# Editing an antibody Fv against a Pelagibacterales domain

Our target is the domain amino terminal to FKBP-type peptidyl-prolyl isomerase, from Candidatus Pelagibacterales: MKKYILIILSFLIYPFCSVAETKEQKQLVNCTGIYYAYSMIPQGQLELDKIVHSIAAKKFLNSHLLKTGLNEDKLNKDLLAIVDELYGQPYDGDKVKKCDDFIYKTISNSKEEILKIVNSGVY

Our starting binder is this antibody Fv: VH: EVQLVQSGAEVKKPGSSVKVSCKASGGTSVTLGYSWVRQAPGQGLEWMGGIDRILGTINYAQKFQGRVTITADESTSTAYMELSSLRSEDTAVYYCARDYKLGGKISSSWGQGTLVTVSS VL: NFMLTQPHSVSESPGKTVTISCTRSSGNIGATFVYWYQQRPGSAPTTVIYRDDIRPSGVPDRFSGSIDSSSNSASLTISGLKTEDEADYYCQSSDSSHKIKVFGGGTKLTVL

Modelled complex:
Amino acid sequence: MKKYILIILSFLIYPFCSVAETKEQKQLVNCTGIYYAYSMIPQGQLELDKIVHSIAAKKFLNSHLLKTGLNEDKLNKDLLAIVDELYGQPYDGDKVKKCDDFIYKTISNSKEEILKIVNSGVY
Amino acid sequence: EVQLVQSGAEVKKPGSSVKVSCKASGGTSVTLGYSWVRQAPGQGLEWMGGIDRILGTINYAQKFQGRVTITADESTSTAYMELSSLRSEDTAVYYCARDYKLGGKISSSWGQGTLVTVSS
Amino acid sequence: NFMLTQPHSVSESPGKTVTISCTRSSGNIGATFVYWYQQRPGSAPTTVIYRDDIRPSGVPDRFSGSIDSSSNSASLTISGLKTEDEADYYCQSSDSSHKIKVFGGGTKLTVL
Repeated sequence: MKKYILIILSFLIYPFCSVAETKEQKQLVNCTGIYYAYSMIPQGQLELDKIVHSIAAKKFLNSHLLKTGLNEDKLNKDLLAIVDELYGQPYDGDKVKKCDDFIYKTISNSKEEILKIVNSGVY
Repeated sequence: EVQLVQSGAEVKKPGSSVKVSCKASGGTSVTLGYSWVRQAPGQGLEWMGGIDRILGTINYAQKFQGRVTITADESTSTAYMELSSLRSEDTAVYYCARDYKLGGKISSSWGQGTLVTVSS
Repeated sequence: NFMLTQPHSVSESPGKTVTISCTRSSGNIGATFVYWYQQRPGSAPTTVIYRDDIRPSGVPDRFSGSIDSSSNSASLTISGLKTEDEADYYCQSSDSSHKIKVFGGGTKLTVL
């Protein structure tokens, strides 16, 4: 009788404690999606400095949110939903300013870290 | 409303290729993506591949990898699907579908289908 | 790879409500987008639900989609059934990368 070498019947059991996003985390995810959408605007349709800022802010926030324990696949889904909503719409500087202000207030040293990414030239 | 019109039915020999076109017409819209879906006689829908305009990717189902090529020409608003090395089990109706925004609202259209018959 | 399982058939009377299930075999359905398609006999499919719960333009509001992460399933609910709703219904979802898509086996809805 050797029924199973691997008895890991991977019953996909969702944990009791599904990660419930706080109001703050939801706002950070929303902002990450806005930066993601604007990072994809072709050069020539948006100033390069705005595109680079969006790339850097998106990279910083994505890393930050994953460290808070959000599921990566769910985060990617939520980001794509926001990108889909904004796709084909022009850049909205007021949305970006609101997100910048919120991030700089909410995450210590975030402005410096984002500028570090911008200045690294890796983008 | 955007209409999708596909090329006409085709009868093909095993080992040959088929290229089906799908032309979008109608008002101004923003394409989100194209999909190619087939349906063998009496069977369900099978996803072959598609173009994701948001991600900028083209993806194919593993079953068709290496035999299918999907392209789009935005200057003519036409998507194409080419399937090579045809065999009898490729006999099916081939559909294109387009997800798009018109006036900021999500819409979706399907072509009428193209019957491809593979027989010796 | 994953599978989407649908009941083979369902039936209900005009004016009533049906729910068609779509259960994912592996991976978290709540981390993917689910689409629903209607195919009347002899016709091309149409999209009735986009990305979980969005109705494309022209789809009646009696069609709704939902996700149940606890059962790893999606549902299409059709209220106020009409004889014109008699069709095959397919769910579709993606892998975790949102690139590869898979259809469910389809459900034949009969309106008696």

Numbering runs sequentially along each chain, without an antibody scheme. The site is a mostly helical stretch of the target, from Asn71 to Gly88. The light chain meets target Asp73, Lys77, Leu80, Ala81 and Asp84, while the heavy chain gathers around the end of the helix and target Tyr87 in the loop beyond.

All structures and effects on binding here are computed rather than measured, with each outcome reflecting how a structure prediction model rates the interface.

## Heavy lysine 101 to phenylalanine, light asparagine 28 to tryptophan

We begin with two aromatic replacements. Heavy Lys101, in CDR-H3, hydrogen bonds to the backbone of target Asp84, Glu85 and Tyr87. Light Asn28, in CDR-L1, has no consistent partner.

The variant ranks far worse, so the start remains our working design. The model cannot place this variant reliably, leaving no new contacts to read. Phenylalanine lacks lysine's hydrogen-bonding tip, a plausible cause, though the tryptophan may contribute.

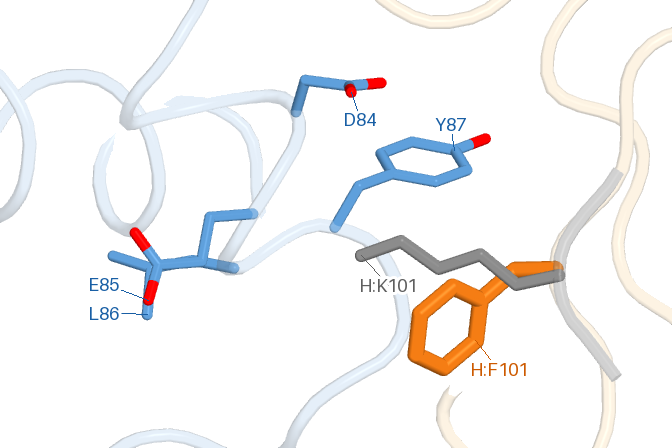
Heavy lysine 101 to phenylalanine, laid onto the earlier pose beside target Asp84, Glu85, Leu86 and Tyr87, with the old side chain gray, the new one orange and the target blue. In every panel, a dashed line is a polar contact in that particular model; the description keeps to bonds found in a majority of the models.

## Light alanine 31 and threonine 32 to glutamate

In CDR-L1, light Ala31 rests against target Asp73, and the backbone of light Thr32 hydrogen bonds to target Lys77. Both become glutamate.

By the score, this is far inferior, and we set it aside. Its pose is uncertain, but added negative charge near target Asp73 may be repelled despite the neighboring lysines.

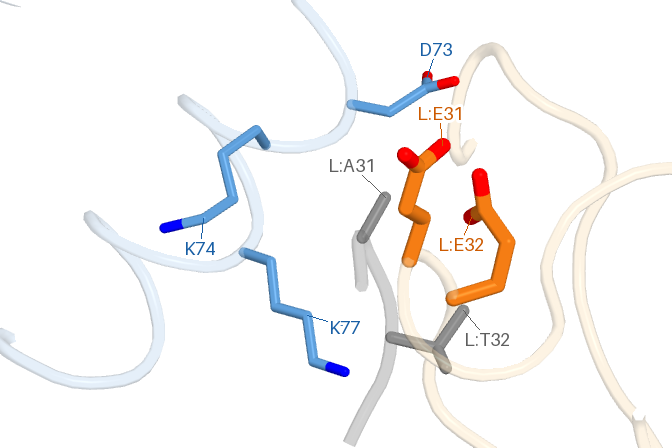
Light alanine 31 and threonine 32 to glutamate, with target Asp73, Lys74 and Lys77.

## Heavy threonine 31 to tyrosine

Heavy Thr31, in CDR-H1, only grazes target Tyr87. Suppose we give it an aromatic ring.

Tyrosine ranks worse and is dropped. No dependable pose emerges, so we can only suspect that the ring is too bulky for this edge.

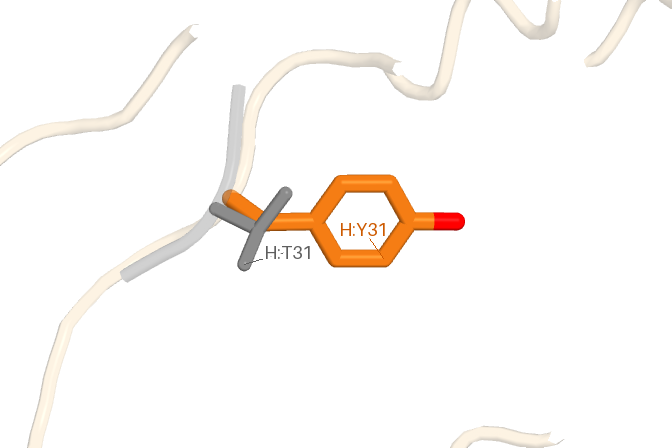
Heavy threonine 31 to tyrosine, with no target residue close enough to draw.

## Heavy threonine 31 to aspartate

Now the same threonine, at the fringe of target Tyr87, becomes a short acid.

This ranks far better and becomes the working design. Yet heavy Asp31 still only grazes that tyrosine, and heavy Leu55 loosens from target Leu80. The contacts do not explain the gain.

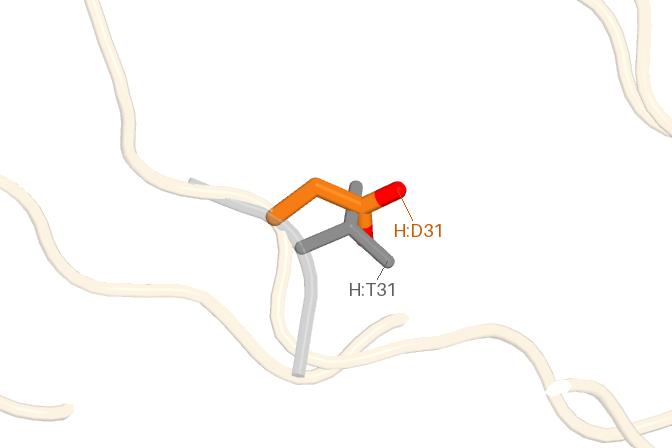
Heavy threonine 31 to aspartate, with no target residue within drawing range.

## Light alanine 31 to asparagine, light threonine 32 to valine

We return to light Ala31, against target Asp73, and light Thr32, bonded through its backbone to target Lys77. Both replacements are uncharged.

The pair is superior by the score, and we carry both forward. Light Asn31 reaches target Lys74 as well as Asp73, light Val32 keeps the backbone bond, and light His98 settles against target Lys77. A neutral amide may suit this patch of mixed charges, although we cannot separate the two edits.

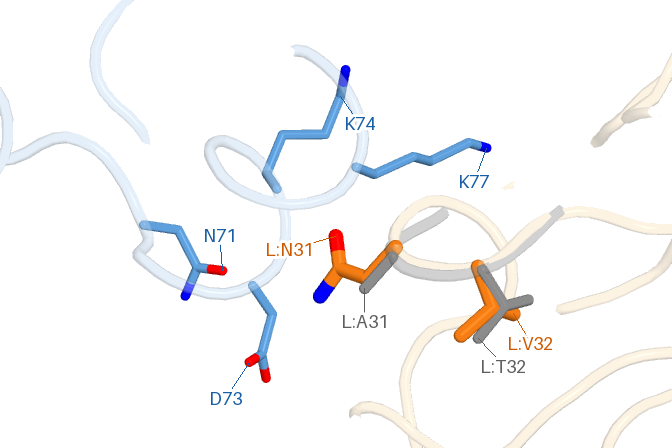
Light alanine 31 to asparagine and threonine 32 to valine, with target Asn71, Asp73, Lys74 and Lys77.

## Heavy arginine 53 to leucine

Heavy Arg53, in CDR-H2, brushes target Tyr87. This step trades its charge for a shorter hydrocarbon.

The result ranks worse, so arginine stays. Leucine makes the same faint contact, while light Asn31 gains a hydrogen bond to target Asn71 and light Tyr50 loses its packing against target Asp84. The cost may therefore be indirect.

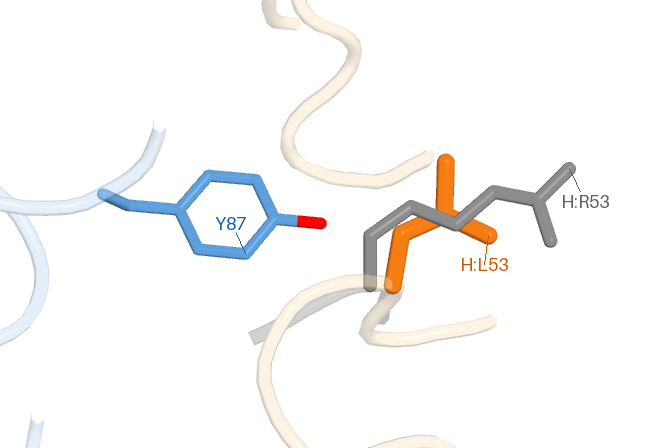
Heavy arginine 53 to leucine, with target Tyr87.

## Heavy glycine 56 to arginine

Further along CDR-H2, heavy Gly56 has no lasting contact with the target. What does a long, charged side chain do here?

The ranking is about the same, and we keep glycine. Arginine hydrogen bonds to the backbone of target Met40, but restraining such a flexible side chain may offset the benefit.

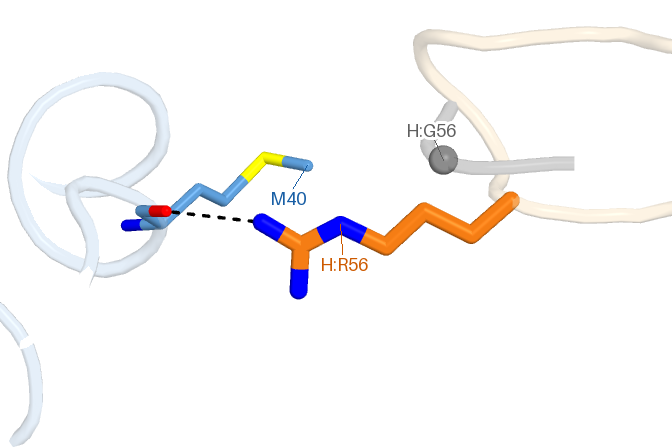
Heavy glycine 56 to arginine, with target Met40.

## Heavy arginine 53 to phenylalanine, heavy leucine 55 to threonine

Both residues sit lightly on the target in the working design: heavy Arg53 by target Tyr87, and heavy Leu55 by target Tyr36 and Leu80.

Together the edits are far inferior by the score, and neither stays. Heavy Phe53 still only skims the tyrosine and heavy Thr55 falls out of contact, though heavy Lys101 gains packing against target Glu85. Losing the arginine may matter again, as may losing leucine's hydrophobic reach.

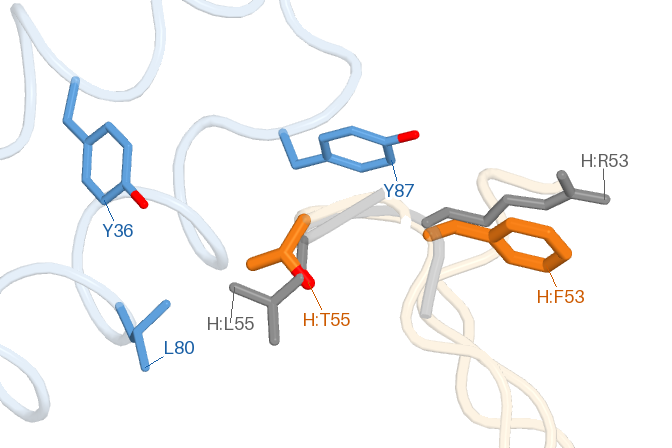
Heavy leucine 55 to threonine and arginine 53 to phenylalanine, with target Tyr36, Leu80 and Tyr87.

## Light phenylalanine 33 to leucine

Light Phe33, in CDR-L1, lies across target Lys77, Leu80 and Ala81. Leucine keeps the hydrophobic character without the ring.

It ranks far worse, and we retain phenylalanine. Leucine holds only target Lys77. Light Tyr50 also stops packing against target Asp84, and light Arg51 loses its bond to the backbone of target Leu80. The ring probably both covers the helix and supports its neighbors.

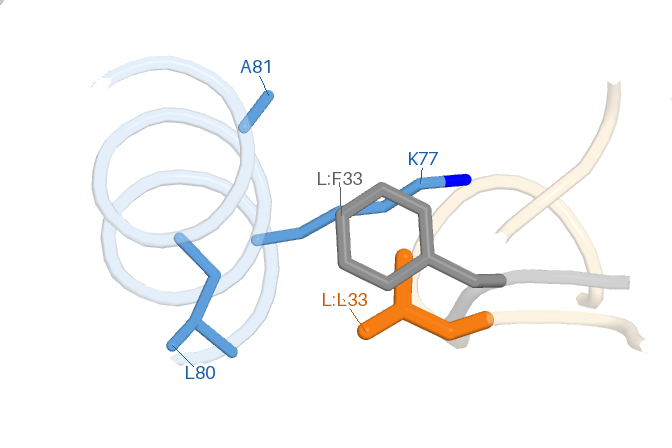
Light phenylalanine 33 to leucine, with target Lys77, Leu80 and Ala81.

## Heavy threonine 57 to serine, light histidine 98 to phenylalanine

Heavy Thr57, in CDR-H2, has no regular target partner. Light His98, in CDR-L3, leans on target Lys77 and Leu80.

This variant ranks better, and both edits enter the working design. Heavy Ser57 stays off the target, while light Phe98 adds target Asn76 to the histidine's contacts. A nonpolar ring plausibly suits the leucine and the lysine's hydrocarbon stem, though the serine could also contribute.

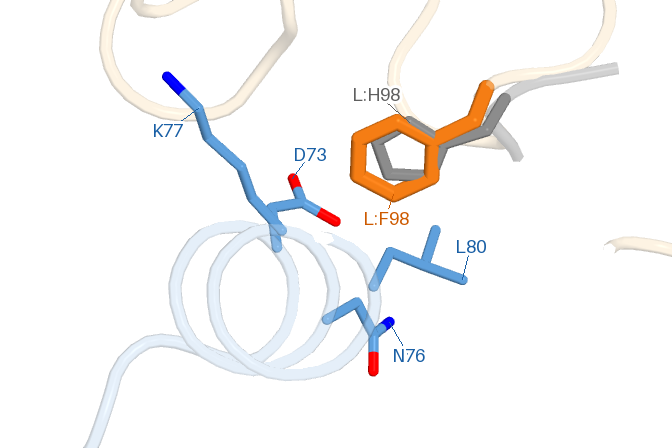
Light histidine 98 to phenylalanine, with target Asp73, Asn76, Lys77 and Leu80.

## Light phenylalanine 33 to valine

Here light Phe33, spanning target Lys77, Leu80 and Ala81, becomes a small, branched residue.

Valine is inferior by the score and is not kept. It scarcely reaches target Lys77, and light Arg51 loses both its bond to target Leu80 and its packing against target Asp84. Again, the side chain seems too small for the surface.

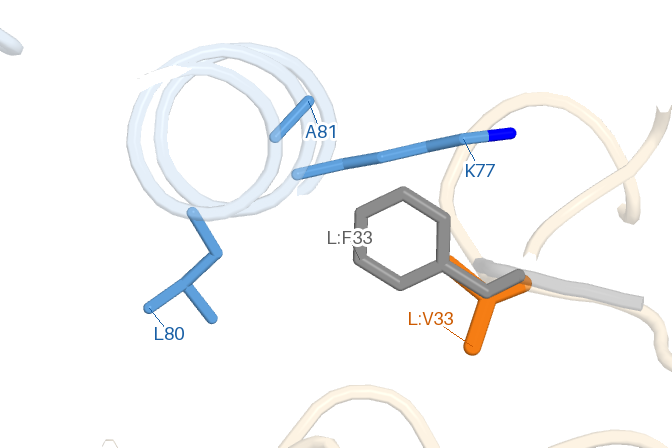
Light phenylalanine 33 to valine, with target Lys77, Leu80 and Ala81.

## Light asparagine 31 to histidine, light tyrosine 50 to arginine

Light Asn31 sits against target Asp73 and Lys74. Light Tyr50, in the framework, presses on target Asp84 and hydrogen bonds to it.

The variant is roughly level by the score, so the working design stands. Light His31 adds packing and a hydrogen bond with target Asn71, and light Arg50 forms a salt bridge with target Asp84. Both edits may be tolerated, or their effects may cancel.

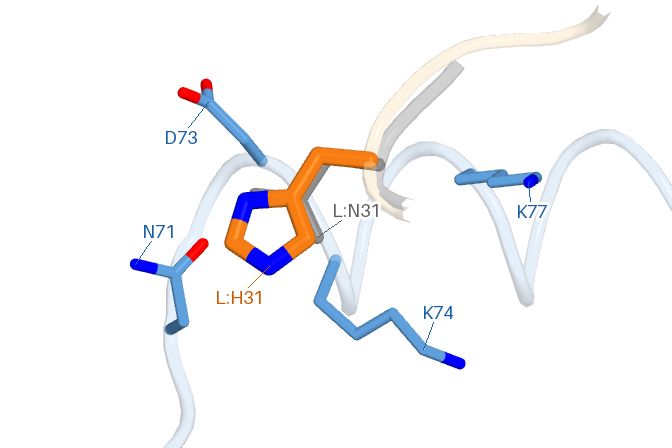
Light asparagine 31 to histidine, with target Asn71, Asp73, Lys74 and Lys77.

## Heavy valine 30 to arginine, light phenylalanine 98 to histidine

Heavy Val30, in CDR-H1, nestles against target Tyr87 and Gly88. Light Phe98 covers target Asn76, Lys77 and Leu80.

This pair ranks far worse and is discarded. Heavy Arg30 loses target Tyr87, and light His98 loses target Asn76. Heavy Lys101 also gives up its bond to target Tyr87, although heavy Asp31 gains a backbone bond there and heavy Ile54 meets target Val83. Reduced nonpolar packing at either edited position could be responsible.

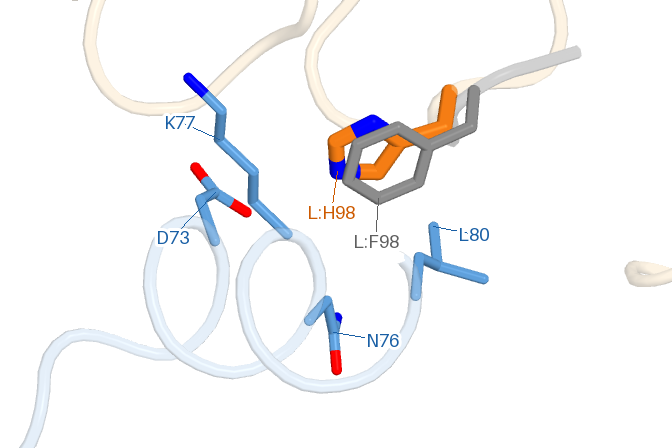
Light phenylalanine 98 to histidine, with target Asp73, Asn76, Lys77 and Leu80.

## Heavy valine 30 to isoleucine, light phenylalanine 98 to glycine

Now heavy Val30, on target Tyr87 and Gly88, grows by a carbon, while light Phe98, on the target helix, gives up its side chain.

By the score the variant is far inferior, and we keep neither edit. Heavy Ile30 preserves valine's contacts, but light Gly98 has no stable contact, and the salt bridge from light Arg51 to target Asp84 disappears. The missing ring is a plausible cause, though this step does not isolate it.

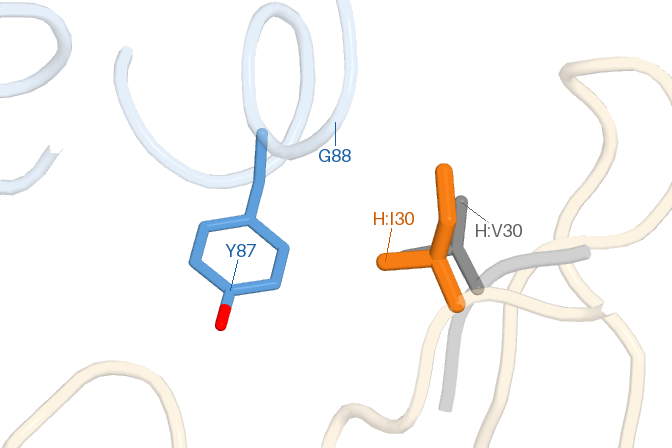
Heavy valine 30 to isoleucine, with target Tyr87 and Gly88.

## Heavy lysine 101 to asparagine, light asparagine 31 to glutamine

Heavy Lys101 bonds to the backbone of target Asp84, Glu85 and Tyr87, and light Asn31 touches target Asp73 and Lys74. Both positions stay polar.

The combination ranks far worse and is left behind. Heavy Asn101 bonds to target Asp84 and Glu85 but misses Tyr87. Light Gln31 adds a bond to target Asn71, and heavy Ile54 picks up target Val83. Lysine's length and charge may suit the exposed carbonyls at the helix end, though the glutamine could share the blame.

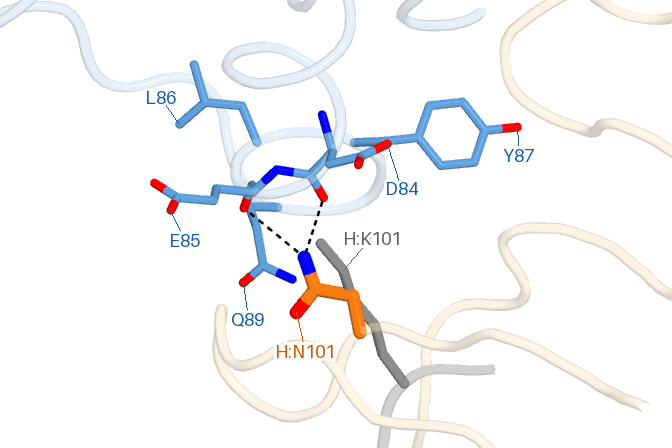
Heavy lysine 101 to asparagine, with target Asp84, Glu85, Leu86, Tyr87 and Gln89.

## Light phenylalanine 33 to histidine

This step puts a different aromatic ring where light Phe33 meets target Lys77, Leu80 and Ala81.

Histidine ranks far worse, so phenylalanine remains. The new ring contacts only target Lys77, and light Arg51 again loses its bond to target Leu80. A smaller, more polar ring apparently cannot cover this patch.

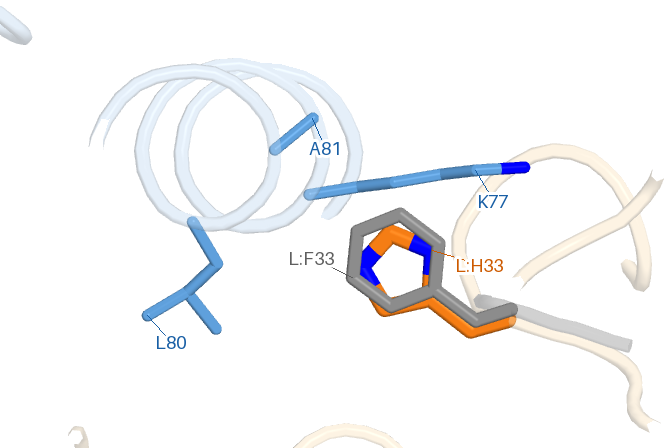
Light phenylalanine 33 to histidine, with target Lys77, Leu80 and Ala81.

## What this target wants from a binder

The best design of the series carries heavy Asp31 and Ser57 with light Asn31, Val32 and Phe98: VH: EVQLVQSGAEVKKPGSSVKVSCKASGGTSVDLGYSWVRQAPGQGLEWMGGIDRILGSINYAQKFQGRVTITADESTSTAYMELSSLRSEDTAVYYCARDYKLGGKISSSWGQGTLVTVSS VL: NFMLTQPHSVSESPGKTVTISCTRSSGNIGNVFVYWYQQRPGSAPTTVIYRDDIRPSGVPDRFSGSIDSSSNSASLTISGLKTEDEADYYCQSSDSSFKIKVFGGGTKLTVL

It ranks far better than the start, and its interface is predicted with confidence.

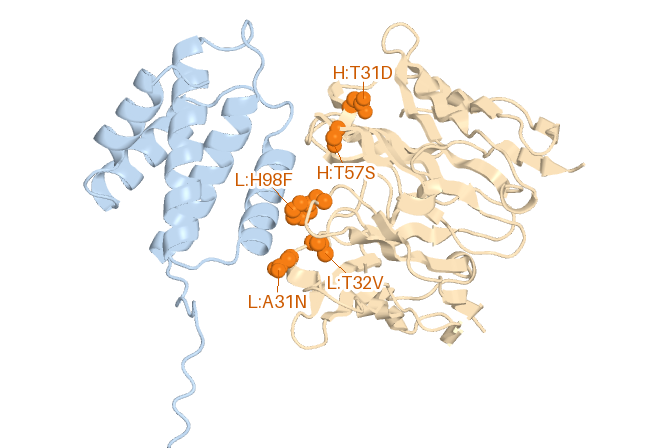
The whole final complex, with the target pale blue, the binder pale orange and side chains that differ from the start as orange spheres.

Along the helix, the predictions favor phenylalanines against target Lys77 and Leu80, most clearly at light 33 and, from paired edits, at light 98. Polar partners surround them: light Asp52 and the CDR-L1 backbone hold target Lys77, while light Tyr50 and Arg51 hold target Asp84. A neutral, polar residue appears to suit light 31.

At the helix end, they favor a long, positive donor at heavy 101, with hydrophobic heavy Val30, Leu32 and Ile54 around target Tyr87. They also prefer aspartate at heavy 31 and arginine at heavy 53, although both hardly touch the target.

They argue against shrinking light Phe33, placing glutamates at light 31 and 32 together, or putting tyrosine at heavy 31. Less certainly, they disfavor replacing heavy Lys101 or light Phe98. And an extra hydrogen bond at the rim need not improve predicted binding.